# A nanobody against UPF0248 protein B6F84_01540

The surface this nanobody covers on its target, the Thermoprotei protein UPF0248 B6F84_01540, is a patch of strands and loops with some helical residues, mixing hydrophobic and charged side chains. All structures and outcomes here are computed predictions of the interface, not measurements.

Target sequence: MKIKEAINMIIWKYKDRKEDFQLVIRDRFVNEVEIPFKDIQRVDNNYIYLYNETIIPLHRVLRIKKGNITIWRRYST

Starting nanobody: QVQLQESGGGLVQPGGSLRLSCAASGSISGYFSVGWYRQAPGKQREQVATIYGPSLIYYADSVKGRFTISRDNAKNTVYLQMNSLKPEDTAVYYCNARKFPDADDEYDSWGQGTQVTVSS

Structure prediction before any mutation:
């Protein structure tokens, strides 16, 4: 499943359970930041848009978690 | 790039409180992160408290339960309420704002710092 499809599934099909999901991105200071899905407004082919107008490039997403379980990860060899 | 100016530092006794303010020259809503860092003499700069996006707040373990970060987007200001201060909290405190999560160092805005000294 492509990342845009995974994010849209959570936003729309699991909208009553958004607090269970986190978007994991790289951070210079704490290595990884887990952005709660409740903060995500929308996604297009290139970017994730947060409700504070922050833009996260899709290629910066490392994993998607539900609780402590990884449900999507960027494929690496 | 927004310009950041810290205020509210000073000398305080152990157990005391200070409130730091970081005034931004323009809107800081839409920034990926805004927060506070500190650097003690002879040490590397460390993260203290950061707001990521609309709601996520990070605190260093050393300050949890004692420090509270907040912001007022209408005033373009970020605050750090520091309670139960310890000598180990002595440092220069810097405000930081990062526009994008993948920005290199070039997109960081840093204030000039405000000194906090905790001693008897």
């Amino acid at each position: 499943m492509k990342i845009k499809e995974a994010i849209n599934m959570i936003i729309w099909k699991y909208k009553d359970r958004k607090e269970d999901f986190q978007l994991v991105i790289r951070d210079r200071f704490v290595n990884e930041v887990e952005i709660p899905f409740k903060d995500i407004q929308r996604v297009d082919n290139n970017y994730i848009y947060l409700y504070n107008e922050t833009i996260i490039p899709l290629h910066r997403v490392l994993r998607i978690k539900k609780g402590n379980i990884t449900i999507w990860r960027r494929y690496s060899t | 790039q927004v310009q950041l100016q810290e205020s509210g530092g000073g000398l305080v006794q152990p157990g005391g409180s200070l409130r730091l303010s970081c005034a931004a020259s323009g809107s800081i809503s839409g920034y990926f992160s805004v927060g506070w860092y500190r650097q003690a003499p002879g040490k590397q700069r460390e993260q203290v408290a950061t707001i990521y996006g609309p709601s996520l707040i990070y605190y260093a373990d050393s300050v949890k339960g004692r420090f509270t970060i907040s912001r007022d987007n209408a005033k373009n200001t970020v605050y750090l309420q520091m309670n139960s201060l310890k000598p180990e909290d002595t440092a220069v405190y810097y405000c930081n704002a990062r526009k994008f999560p993948d920005a290199d160092d070039e997109y960081d805005s840093w204030g000039q710092g405000t000194q906090v000294t905790v001693s008897s």

Numbering runs sequentially along each chain, without an antibody scheme. Each trial makes substitutions in the parent, the best binder so far, and is compared with it.

## Y31L/S55N/A103V

Is Y31L/S55N/A103V predicted to enhance binding? No, to reduce it. In the parent, CDR1's Y31 makes a backbone hydrogen bond to target T54, CDR2's S55 hydrogen-bonds to target K38 and D39, and CDR3's A103 grazes target R28. The variant cannot be placed reliably, so the responsible substitution is unknown. The parent stays.

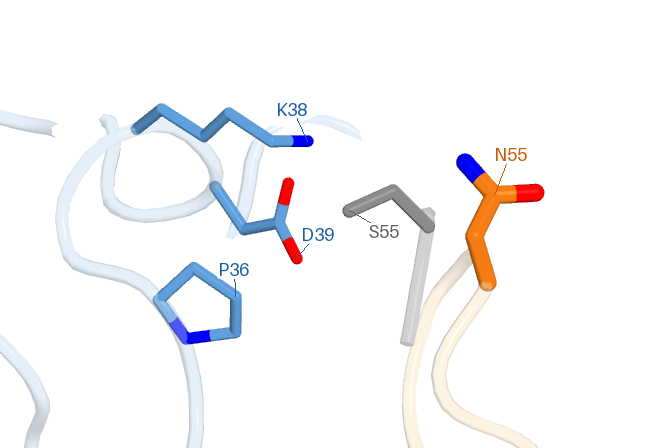
S55N near target P36, K38 and D39, with the old side chain gray, the new one orange and target residues blue. Only one of the repeated predictions is pictured each time, with dashes for its possible hydrogen bonds; some don't hold up in repeat predictions, and the text doesn't count them.

## G30Y/D102Y/D105W

Does G30Y/D102Y/D105W weaken the modelled interaction? No, it is essentially unaffected. In CDR1, Y30 rests against target E53 and makes a backbone hydrogen bond to target T54. In CDR3, Y102 reaches target Y47 and I55, and F100 and E106 engage target R60, but W105 gives up the aspartate's salt bridge to target R28. Gains and losses may cancel, and the parent is kept.

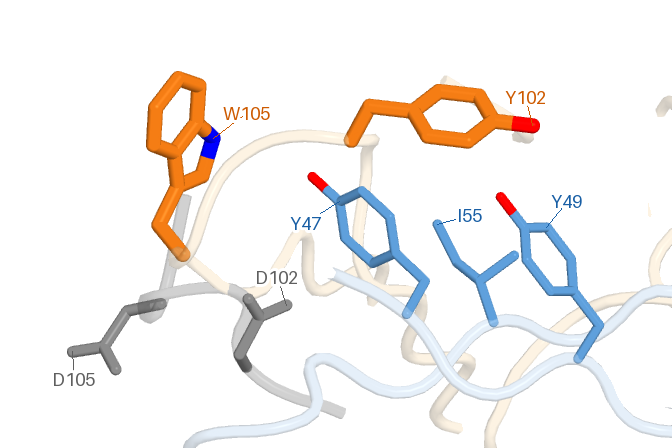
D102Y and D105W with target Y47, Y49 and I55, the old binder laid onto the new pose.

## D102E

Any predicted binding penalty from D102E? None, and no bonus either. The binder's aspartate only brushes target R60, while the longer glutamate lies against it and forms a salt bridge. Such a pair may repay little more than the cost of shedding water. The substitution is not kept.

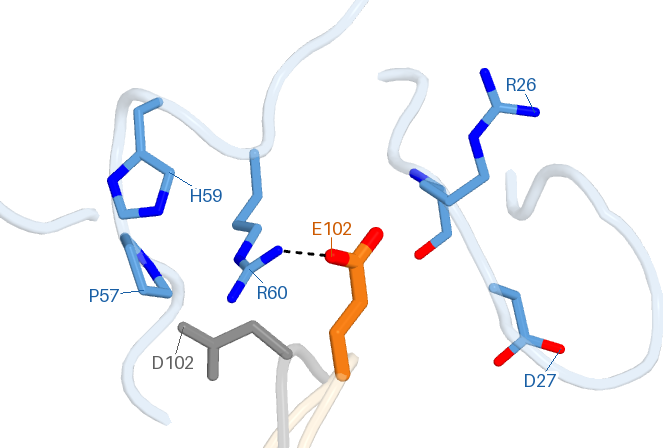
D102E with target R26, D27, P57, H59 and R60.

## G30I/S55A/A103I

Say we engineered G30I/S55A/A103I into the binder. Predicted gain, loss, or no real change? A large loss. Alanine removes the hydroxyl that S55 offers to target K38 and D39, while isoleucines add bulk near target N52 and R28. Either could matter, but the variant's pose is too uncertain to say. The parent stands.

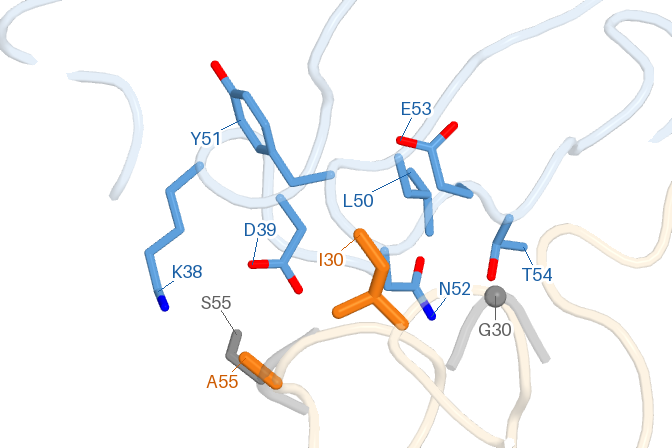
S55A and G30I with target K38, D39 and L50 through T54, the variant laid onto the earlier design's pose.

## P54F

Is complex formation predicted to be favoured or disfavoured by P54F? Disfavoured. This CDR2 proline nestles among target D39, L50, Y51 and N52. The variant has no dependable pose, but a compact ring that also stiffens the loop may suit this spot better than a bulky aromatic. Proline stays.

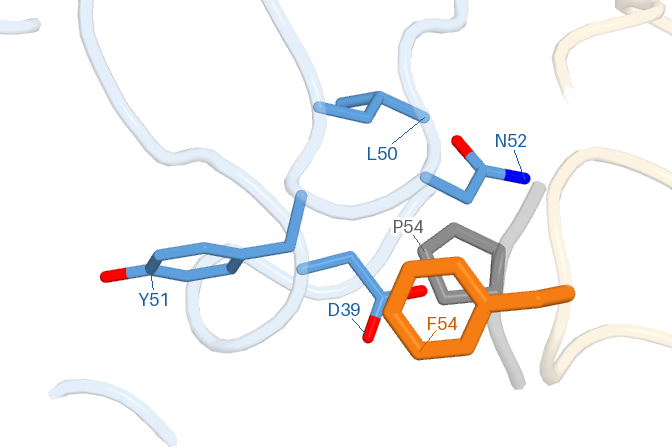
P54F with target D39, L50, Y51 and N52.

## G30E/D104G/D105K

Does G30E/D104G/D105K enhance predicted binding? No, it is about the same. Like the glycine before it, the binder's E30 only skims target N52, E53 and T54. Neither G104 nor K105 holds a lasting contact, so the salt bridge from D105 to target R28 goes and looks dispensable. The parent is unchanged.

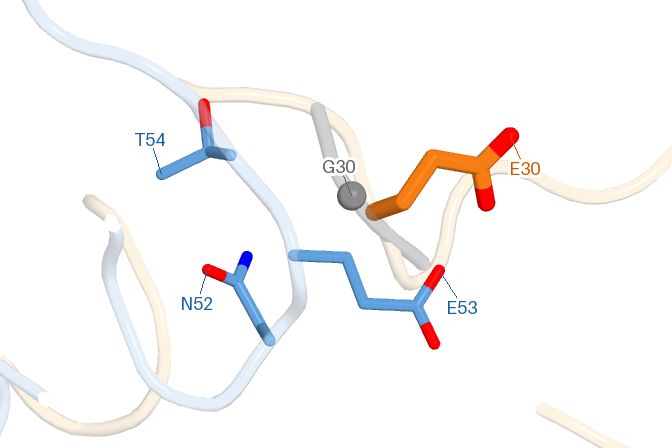
G30E with target N52, E53 and T54.

## G53K/D105F/D108E

Is G53K/D105F/D108E expected to weaken the interaction? Yes, greatly. CDR2's G53 lies close to target L50 and N52, where lysine may not fit. Both CDR3 aspartates pair with target R28 in the parent, and only position 108 keeps its charge. With no trustworthy pose, these effects cannot be separated. The variant is dropped.

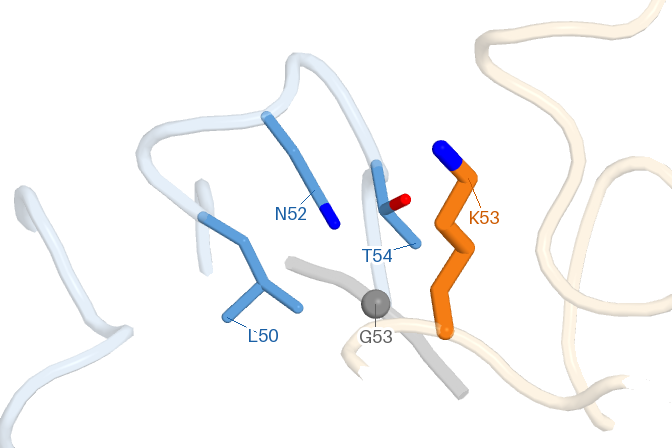
G53K with target L50, N52 and T54.

## F32Y/P54Q/A103P

Any computed penalty from F32Y/P54Q/A103P? Yes, a heavy one. CDR1's F32 sits against target I25, T54 and I56, a largely nonpolar site that may resist an added hydroxyl. The binder also loses its fitted proline at 54 and gains a backbone restraint at 103. No reliable pose emerges to distinguish these explanations, and the parent remains.

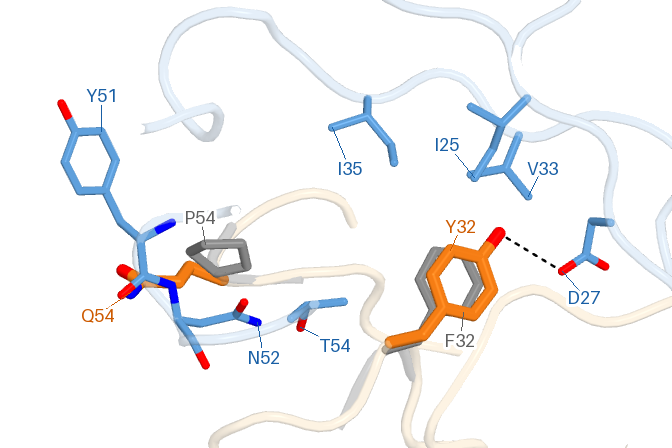
F32Y and P54Q with target I25, D27, V33, I35, Y51, N52 and T54.

## G30K/Y52G/P54S

Say we introduced G30K/Y52G/P54S. Gain, loss, or no real change in modelled binding? A large loss. The parent's CDR2 residue Y52 hydrogen-bonds to target D27 and leans on target V33. Removing that ring along with P54 plausibly strips CDR2 of its grip, though the pose is uncertain and K30 may contribute. Nothing is kept.

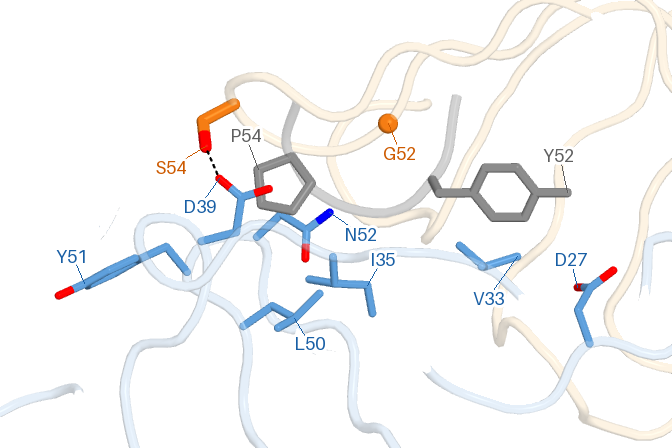
P54S and Y52G with target D27, V33, I35, D39, L50, Y51 and N52.

## S29N/F100L/D108E

Does the prediction favour or disfavour the complex with S29N/F100L/D108E? It favours it. In CDR1, S29 hardly reaches target N52, whereas N29 lies against it and hydrogen-bonds with it, as an amide is well equipped to do. In CDR3, L100 lightly touches target I55 and P57, and E108 preserves the salt bridge to target R28. N29 shows the clearest change, but is not tested alone. This variant becomes the parent.

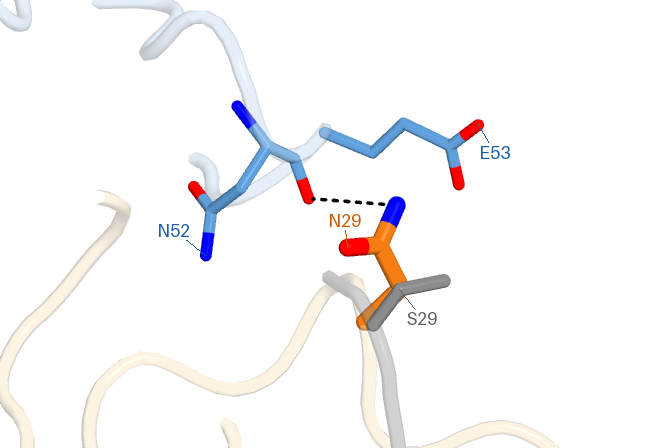
S29N with target N52 and E53.

## K99H

Is K99H predicted to enhance binding? No, binding is essentially unaltered. The CDR3 lysine grazes target I55, and histidine finds no steady partner. Nearby, the binder's L100 settles against target P57 while its D102 loses a salt bridge to target R60, perhaps an even trade. Lysine stays.

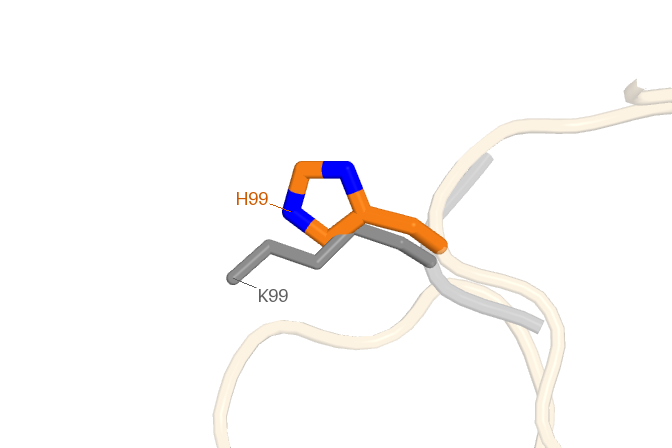
K99H, with no target residue close enough to be drawn.

## S55N

Does S55N on its own weaken the computed interaction? Yes, it does. The binder's serine hydrogen-bonds to target D39, while asparagine only brushes target K38 and D39. The binder's P54 also slips away from target Y51, and its N29 sits less closely against target N52. Polarity alone seems insufficient here, and the short hydroxyl probably supplies the geometry. Serine is retained.

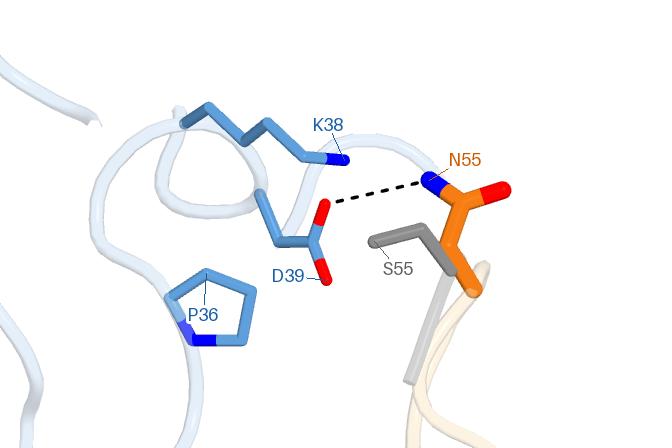
S55N with target P36, K38 and D39.

## F32L/G53F/L56M

Any expected penalty from F32L/G53F/L56M? Yes, a severe one. The binder loses the aromatic ring lying against target T54 and I56, and gains one where glycine sat near target L50 and N52. CDR2's L56, also replaced, only skirts target V33 through P36 and D39. Crowding at 53 is plausible, but there is no credible pose to check. The parent holds.

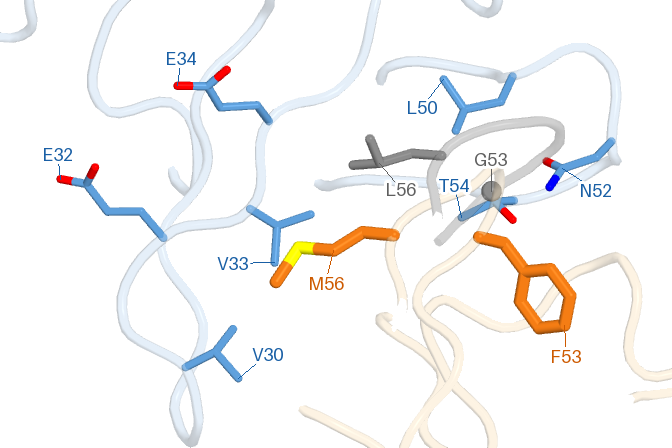
L56M and G53F with target V30, E32, V33, E34, L50, N52 and T54.

## N29M/Y31D/P54S

Say we made N29M/Y31D/P54S. What happens to predicted binding? A large loss. Methionine lacks the amide that N29 presents to target N52, aspartate puts a charge near target T54, and serine replaces the closely fitted CDR2 proline. The variant's placement is unreliable, so no single cause can be assigned. It is set aside.

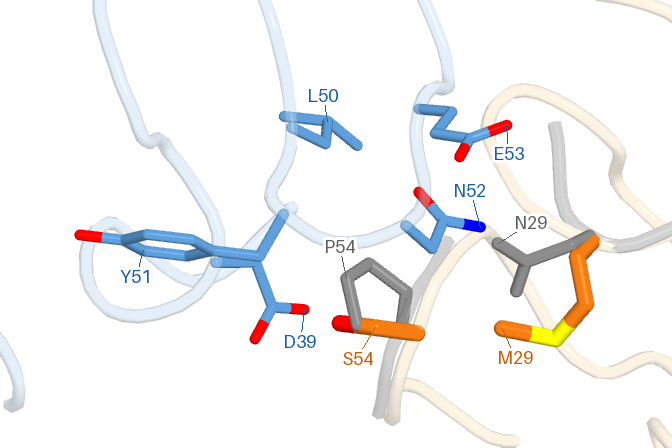
P54S and N29M with target D39, L50, Y51, N52 and E53, the variant laid onto the earlier design's pose.

## N29Y/Y52W/D102Y

Is the modelled complex favoured or disfavoured by N29Y/Y52W/D102Y? Strongly disfavoured. The binder's Y29 trades hydrogen bonds with target N52 for one to the backbone of target Y51. Y102 still touches target R60, but loses the salt bridge and a hydrogen bond to target R28's backbone. W52 spreads onto target V30 as the binder's Y58 loses that contact, suggesting displacement. The parent is kept, with the blame unresolved.

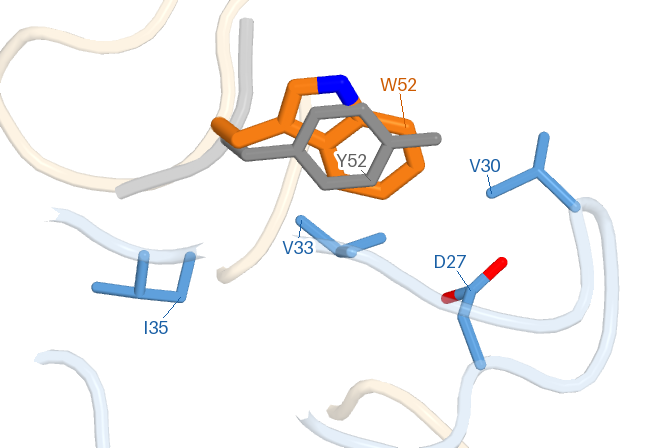
Y52W with target D27, V30, V33 and I35.

## D105G

Does D105G enhance predicted binding? Yes, greatly. In this parent, D105 has no stable target contact, while G105 makes a backbone hydrogen bond to target R60. The binder's L100 now lies against R60, its L56 meets target I35, and its D102 exchanges a salt bridge with R60 for a hydrogen bond to target Y47. CDR1 loses some packing.

Tryptophan and lysine at 105 brought no predicted gain in earlier combinations, so removing the charge may not be enough. Glycine's flexibility probably lets CDR3 settle around the arginine. This is the new parent.

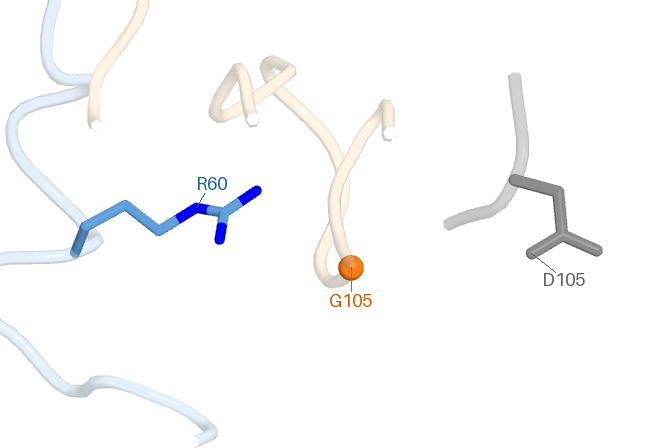
D105G with target R60, the old binder laid onto the new pose.

## P54G

Is P54G predicted to weaken the interaction? Yes. Glycine makes only glancing contact with target D39, L50 and N52, and misses target Y51. The binder's G53 gains a backbone hydrogen bond to target N52, but its S55 lets go of target K38 and its L56 of target I35. Since phenylalanine also fared worse, proline's particular shape and rigidity seem to matter. It stays.

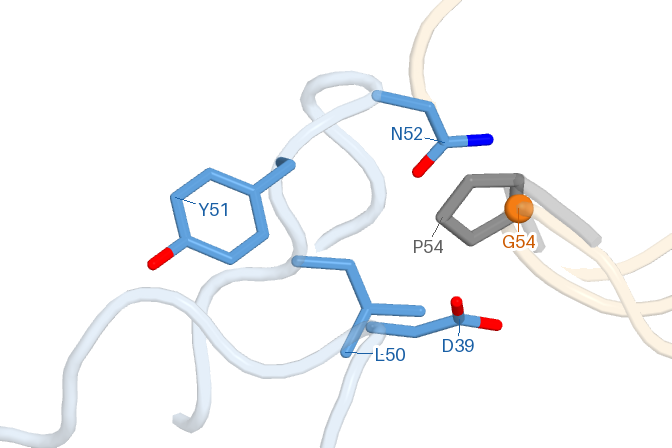
P54G with target D39, L50, Y51 and N52.

## Y52R

Any modelled penalty from Y52R? Yes, a large one. Arginine could in principle pair with target D27, yet it lies against target V30, abandoning tyrosine's hydrogen bond to D27 and contact with target V33. The binder's S55, L56 and Y58 all lose contacts, although F32 gains some. Tyrosine's ring and hydroxyl likely help seat all of CDR2, and it is retained.

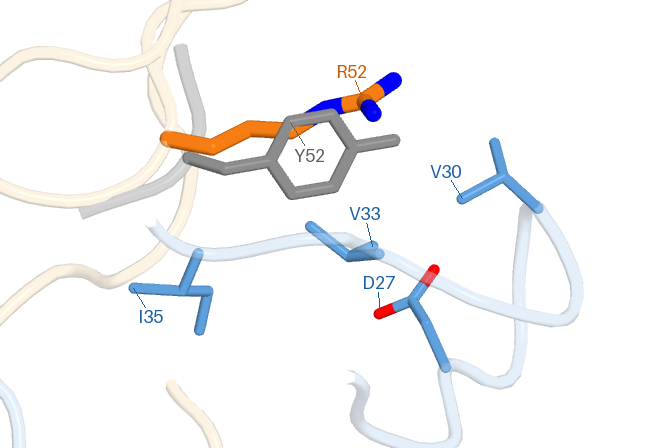
Y52R with target D27, V30, V33 and I35.

## Y31F/P101L/A103H

Say we engineered Y31F/P101L/A103H into the binder. Predicted gain, loss, or no real change? Gain. Each position keeps its backbone hydrogen bond, F31 to target T54, and L101 and H103 to target R60. The differences lie elsewhere: the binder's L100 gains hydrophobic contact with target I56 and P57, and its E106 no longer sits near the like-charged target D27. CDR3 may be better seated, though no substitution can take sole credit. All are kept.

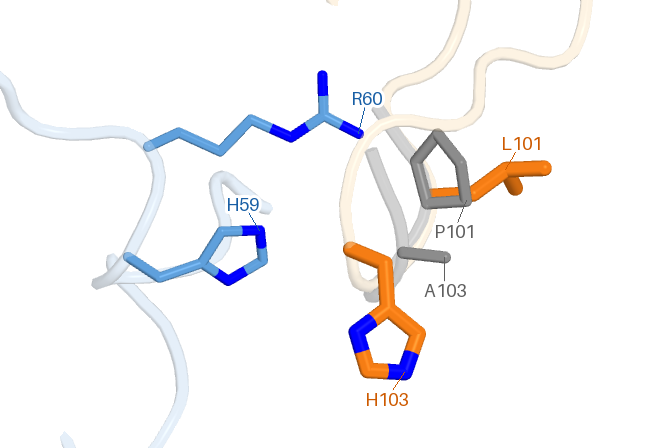
P101L and A103H with target H59 and R60.

## What this target wants from a binder

The best design carries S29N/Y31F/F100L/P101L/A103H/D105G/D108E. It has a confidently modelled interface and is predicted to bind far better than the start.

Final nanobody: QVQLQESGGGLVQPGGSLRLSCAASGSINGFFSVGWYRQAPGKQREQVATIYGPSLIYYADSVKGRFTISRDNAKNTVYLQMNSLKPEDTAVYYCNARKLLDHDGEYESWGQGTQVTVSS

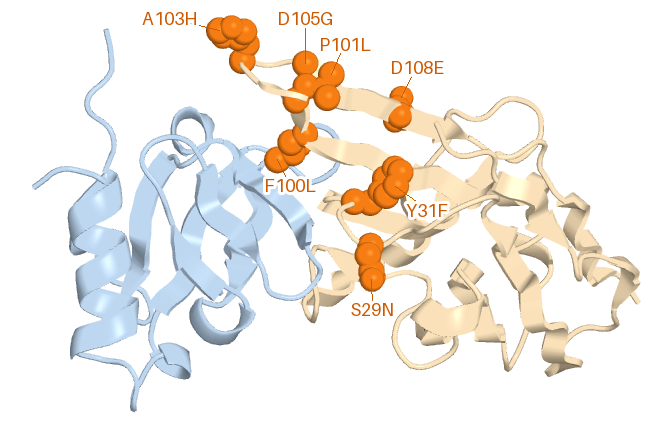
The whole final complex, with the target pale blue, the binder pale orange and side chains that differ from the start as orange spheres.

The predictions favour keeping CDR2's core: tyrosine at 52 against target D27 and V33, proline at 54 against target D39 and L50 through N52, and serine at 55 bonding to target K38 and D39. Every single substitution tried at these positions lowers predicted binding. Glycine at 53 and phenylalanine at 32, the latter against target I25 and I56, also look worth keeping, though both were changed only in combinations.

In CDR3, they favour glycine at 105 and a backbone that hydrogen-bonds to target R60 through positions 101, 103 and 105, with leucine at 100 covering target I56, P57 and R60. In the final model, the binder's R98 pairs with target D27, its E106 and E108 pair with target R28, and its R98 and framework Y37 flank target F29.

The predictions argue against disturbing CDR2 with bulk or flexibility, and against adding contacts for their own sake: neither a new salt bridge at 102 nor a set of extra aromatics improves computed binding.